Q: A methionine sits in a target loop between an arginine and a glycine. What suits the site around it? The target is ribonucleotide reductase stimulatory protein from the Terrabacteria group.

Target sequence: MVRYRHQLVITNKKEKYKMKIVFATRMGNTDELVRQKLGYTDAMLIVDGSEKVDGDYVLFTYTDGYGEVPGVVESFLENNKAGLKGVVATGSMVRHADTFAAAGDKIVKDFGGVLIAKVDVQGTEEDHAKIKSAIVAL

Starting 68-residue minibinder: MNLEDMTPEERRRAIRRQLRELMARERRMREQGTVEEYGEAIRARLAFEREARALGAEMEEFDDILPP

Structure prediction before any mutation:
């Protein structure tokens, strides 16, 4: 008698999640959040904004100056409009409280997607749990 | 050089020295390199920052060196 276990094999686990993680970082705080705190070690770094992503993605970005979207992020979004599903924005409550992570608001307004979180520096453990849960739900 | 074996002051100076070097390369690649070379320079700096943070460094101390 031979037991058959066809339902054990899910050969397309990676296709199940098709969601890409894309990030821009300046001082390394967003990199630490994405790669170390959240464990998205396959995340794609935005270098100059000419990069292309096939399919759906979540964008992690720092906030420039007084709440501005970084130029390389704007370029990336112009080249990849259709796939944007969510945004996580980092900022500094110490340095920029009045414009805290405002890049996230501007991106959602101009390009769409959902604002998943605004986090201070690398975020708290509560932030990390919230972000992971939100990404899985997309 | 093994950052883990240094005194805190020696480590801070070594981190500062290495970051200056990494930043000089990153600027050079931004101005003169390919996108791939520039990306590699950024990734090298980020990897070093991760190593330094794992040993307790606070990268805010090096704001005068790191990118704006």
């Amino acid at each position: 008698m031979v037991r058959y276990r066809h339902q054990l094999v899910i050969t397309n686990k990676k296709e199940k999640y098709k969601m890409k993680i894309v990030f821009a970082t300046r001082m390394g705080n967003t990199d630490e959040l994405v790669r170390q705190k959240l464990g998205y070690t396959d995340a794609m770094l935005i270098v100059d904004g000419s990069e292309k992503v096939d399919g759906d993605y979540v964008l992690f970005t720092y906030t420039d100056g007084y709440g501005e979207v970084p130029g390389v992020v704007e370029s990336f979004l112009e080249n990849n409009k259709a796939g944007l599903k969510g945004v996580v924005a980092t900022g500094s409550m110490v340095r920029h409280a009045d414009t805290f992570a405002a890049a996230g608001d501007k991106i959602v307004k101009d390009f769409g997607g959902v604002l998943i979180a605004k986090v201070d520096v690398q975020g708290t453990e509560e932030d990390h749990a919230k972000i992971k849960s939100a990404i899985v739900a997309l | 050089m093994n950052l883990e074996d240094m005194t805190p002051e020696e480590r801070r100076r070594a981190i500062r020295r290495q970051l200056r070097e990494l930043m000089a390369r990153e600027r050079r690649m931004r101005e003169q390199g390919t996108v791939e070379e520039y990306g590699e320079a950024i990734r090298a700096r980020l990897a070093f920052e991760r190593e330094a943070r794992a040993l307790g460094a606070e990268m805010e101390e090096f704001d005068d060196i790191l990118p704006p």

A: Each round compares one swap in the binder with the incumbent, the best design so far. Structures and binding outcomes alike are computed, not measured.

Q: What happens to binding with Arg53 to Thr?

A: It likely drops sharply. Arg53, in the binder's second helix, hydrogen-bonds to target Asn29 and rests against Glu32. Threonine is probably too short to do the same.

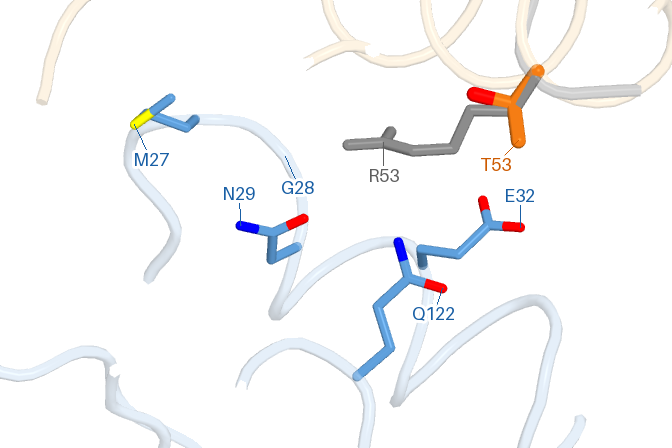
Arg53 to Thr overlaid on the incumbent, with the old side chain gray, the new orange, and target residues including Asn29 and Glu32 blue. The close-ups each come from a single predicted structure, whose polar contacts are dashed; the description keeps to bonds found in a majority of the models.

Q: Is Arg50 to Glu a poorer binder than the incumbent?

A: Yes, far poorer by prediction. Arg50, on the same helix, forms a salt bridge with target Asp31 and touches Gln36. The variant has no reliable pose, but glutamate may be repelled by target Asp31 and Glu32.

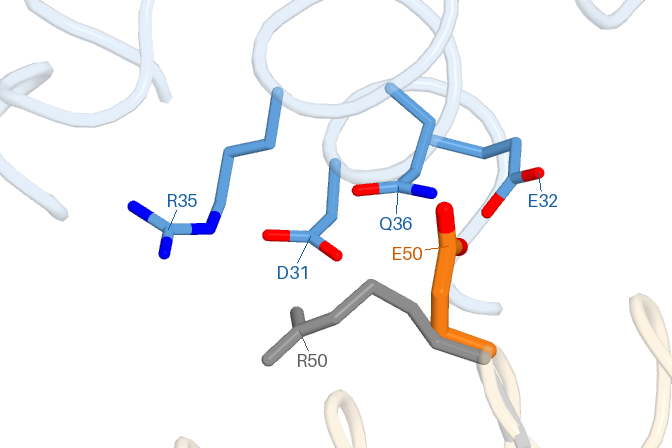
Arg50 to Glu overlaid near target Asp31, Glu32 and Arg35.

Q: After Arg50 to Pro, does the binder attach better?

A: No, it is expected to attach less well. Proline cannot bridge to target Asp31 and may distort the helix.

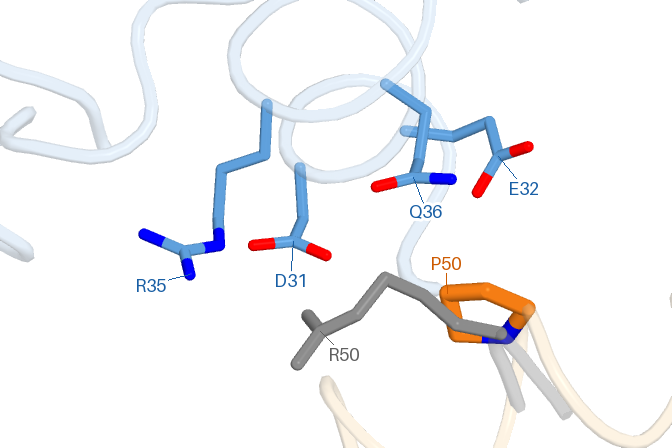
Arg50 to Pro overlaid near target Asp31 and Gln36.

Q: Would Asp63 to Asn hurt how the binder sticks?

A: Yes, it's predicted to hurt. Asp63, in the third helix, pairs with target Arg95. Asparagine is similar in size but neutral, so the lost charge is a plausible cause.

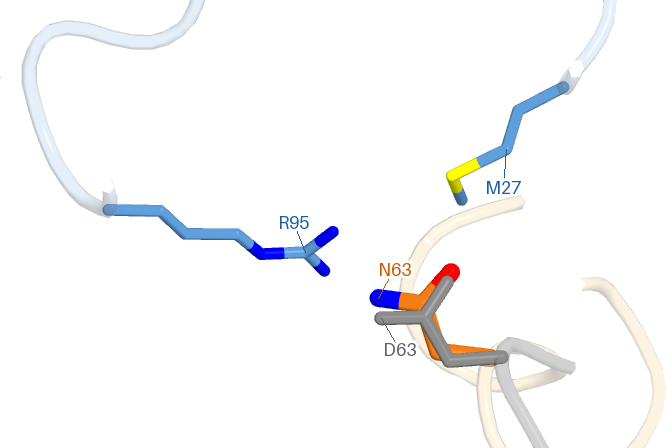
Asp63 to Asn overlaid near target Met27 and Arg95.

Q: Is Arg53 to His worth pursuing?

A: No, modelled binding is much worse. Like threonine, histidine probably lacks the reach and steady positive charge that suit target Asn29 and Glu32.

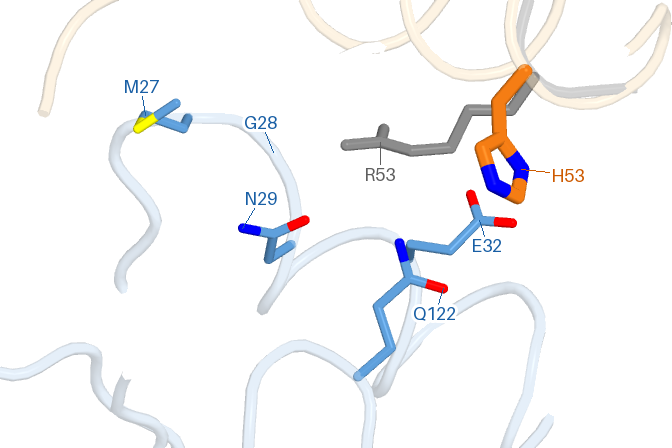
Arg53 to His overlaid near target Asn29 and Glu32.

Q: What does Gly39 to Tyr do to binding?

A: It likely falls steeply. Gly39, in the second helix, just grazes target Val47. There may be no room for a ring, though the variant's placement is uncertain.

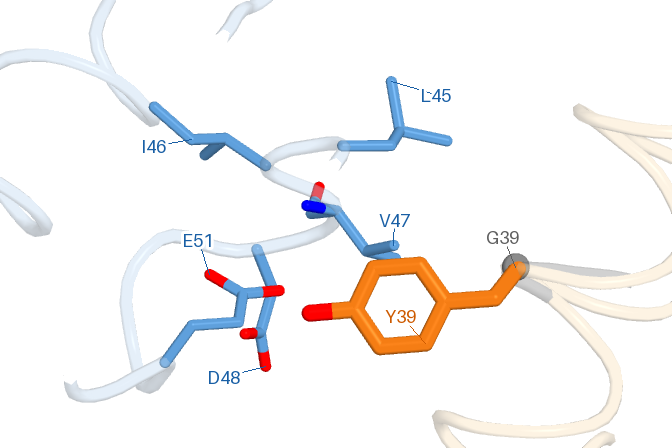
Gly39 to Tyr overlaid near target Leu45, Val47 and Asp48.

Q: Does Arg50 to Tyr make a poorer binder?

A: No, a predicted equivalent. Tyrosine gives up the bridge to target Asp31 but lies against Glu32 and Gln36, and removes a positive charge near target Arg35. Binder Arg53 also gains a salt bridge to Glu32, and binder Leu66 meets target Met27. These changes may cancel out. The starting design remains the incumbent.

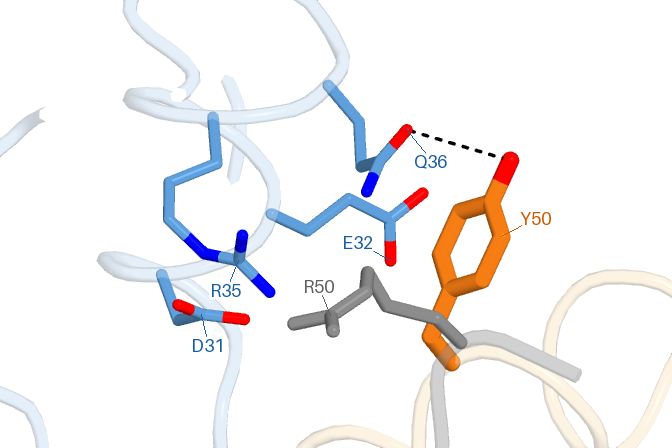
Arg50 to Tyr beside target Asp31, Glu32, Arg35 and Gln36.

Q: Does the binder attach better after Pro67 to Arg?

A: No, it should attach less well. Pro67, in the binder's tail loop, only brushes target Arg26 and Met27. Another positive charge near Arg26 may be unwelcome.

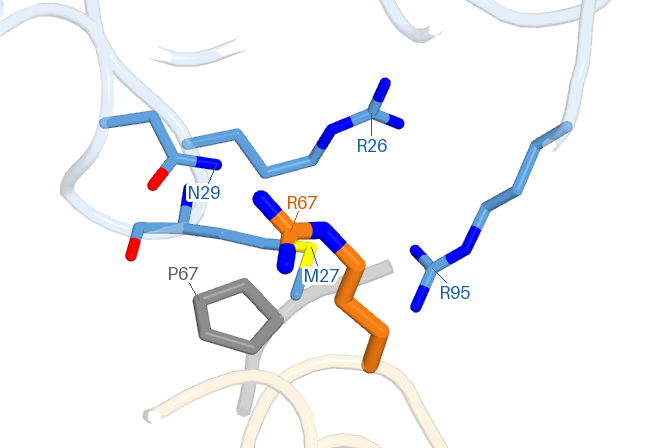
Pro67 to Arg overlaid near target Arg26, Met27 and Arg95.

Q: Would Arg45 to His hurt?

A: Yes, it's predicted to hurt badly. Arg45 reaches from the second helix to hydrogen-bond with the backbone of target Arg26. Histidine probably cannot span that gap.

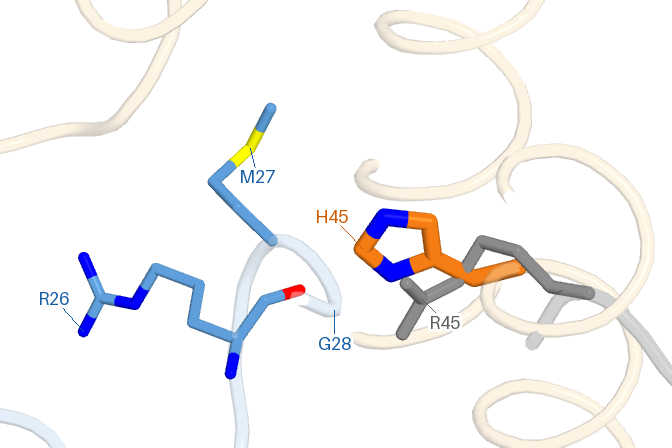
Arg45 to His beside target Arg26, Met27 and Gly28.

Q: Is Pro67 to Tyr worth pursuing?

A: No, computed binding is far worse, with no dependable pose. Tyrosine is neutral, so bulk near target Arg26 and Met27 may be a problem it shares with arginine.

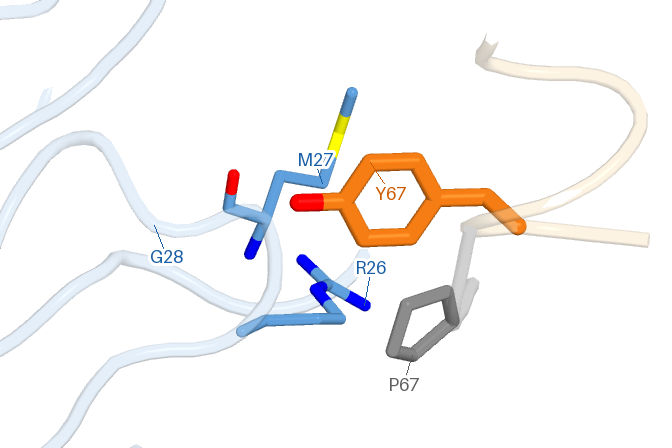
Pro67 to Tyr overlaid near target Arg26 and Met27.

Q: What happens to binding with Asp63 to Glu?

A: It likely goes up. Glutamate keeps the salt bridge to target Arg95 and, being a carbon longer, also lies against Met27, as binder Leu66 now does. Covering that greasy methionine plausibly helps. This variant becomes the incumbent.

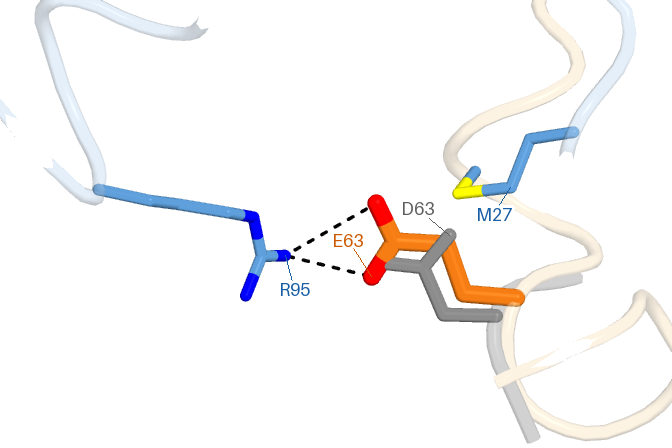
Asp63 to Glu beside target Met27 and Arg95.

Q: Is Tyr38 to Met poorer than this incumbent?

A: No, it is a better binder by prediction, and the swap is kept. Both side chains touch target Val47 from the second helix, where flexible methionine may fit more easily. Elsewhere, binder Glu60 gains a hydrogen bond to target Asn29, while binder Arg50 loses its bridge to Asp31. The contacts don't clearly explain the gain.

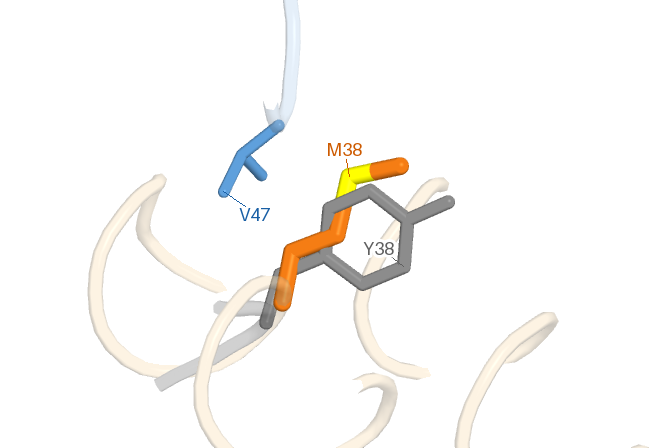
Tyr38 to Met beside target Val47.

Q: After Pro67 to Asn, does the binder attach better?

A: Yes, it is expected to. The incumbent's proline rests on target Arg26, whereas asparagine contacts Met27 as well. A compact polar side chain seems to fit where bulky ones do not. The swap carries forward.

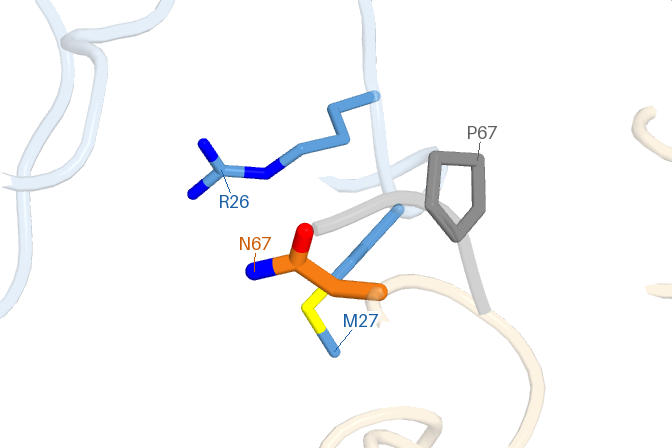
Pro67 to Asn beside target Arg26 and Met27.

Q: Would Arg43 to Glu hurt how it sticks?

A: No, it's predicted to help, actually. This second-helix position keeps its contact with target Leu45 and gains a salt bridge to Arg35, which probably prefers an acidic neighbour. Binder Arg50 also regains its bridge to target Asp31, and binder Arg53 forms one with Glu32. This is the new incumbent.

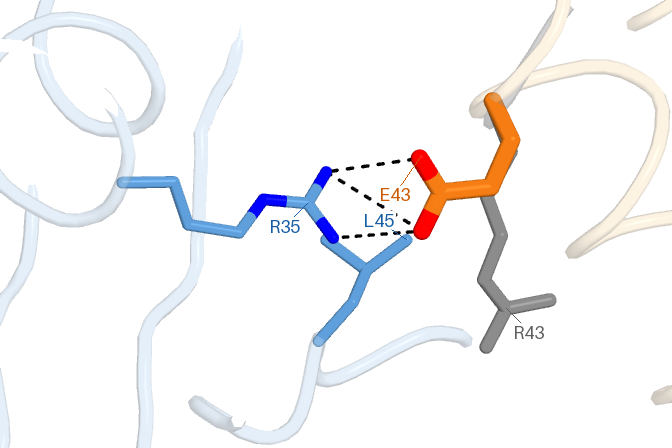
Arg43 to Glu beside target Arg35 and Leu45.

Q: Is Glu63 to Ala worth pursuing?

A: Not for binding, which is predicted to stay about level. Alanine loses the bridge to target Arg95 but still touches Met27. The charge therefore looks dispensable in this incumbent, and may not be the whole explanation for the asparagine round. Glu63 stays.

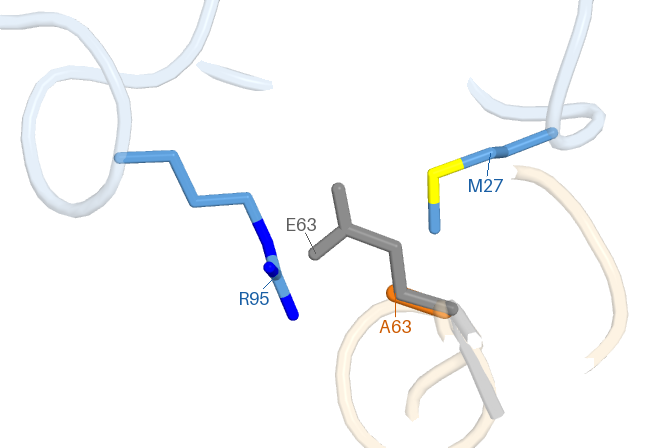
Glu63 to Ala beside target Met27 and Arg95.

Q: What happens to binding with Glu49 to Gln?

A: It likely stays put. Glu49, in the second helix, hardly reaches target Met27 and Gly28. Glutamine adds a hydrogen bond to the Met27 backbone, which perhaps only replaces one to water. The incumbent stands.

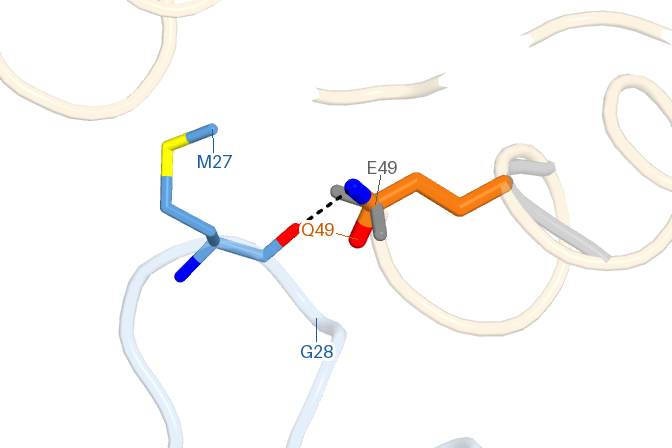
Glu49 to Gln beside target Met27 and Gly28.

Q: Which design ranks highest overall?

A: The one combining Tyr38 to Met, Arg43 to Glu, Asp63 to Glu and Pro67 to Asn. It is predicted to bind far better than the start, with a confidently modelled interface.

Its sequence: MNLEDMTPEERRRAIRRQLRELMARERRMREQGTVEEMGEAIEARLAFEREARALGAEMEEFEDILNP

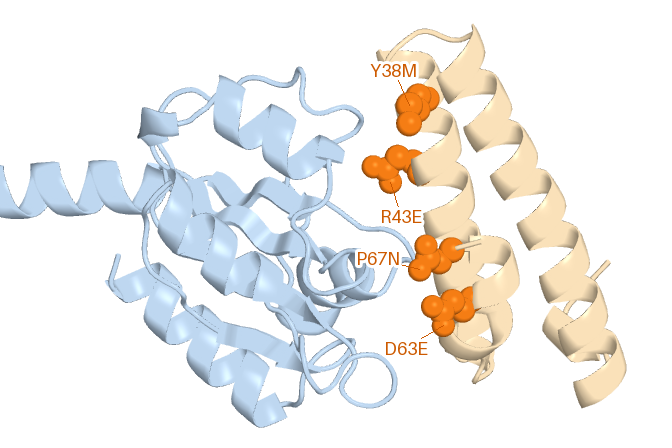
The whole complex, with the target pale blue, the binder pale orange and side chains that differ from the start as orange spheres.

Q: So what does this target want from a binder?

A: The predictions favor long arginines on the second helix: Arg45 to reach the backbone of target Arg26, and Arg53 to engage target Gly28, Asn29 and Glu32. Along that helix they favor nonpolar contact, with Val35 and Met38 on target Val47, Ile42 on target Leu45 and Leu46 on target Thr25, plus an acid at 43 facing target Arg35. Position 50 takes arginine or, at least in the starting design, tyrosine.

Around target Met27, they favor cover from binder Glu63, Leu66 and a compact Asn67, which also hydrogen-bonds to target Arg26 in the top design. There, alanine serves about as well at 63.

They disfavor histidine at 45, threonine or histidine at 53, glutamate or proline at 50, asparagine at 63, tyrosine in place of Gly39, and bulky side chains at 67.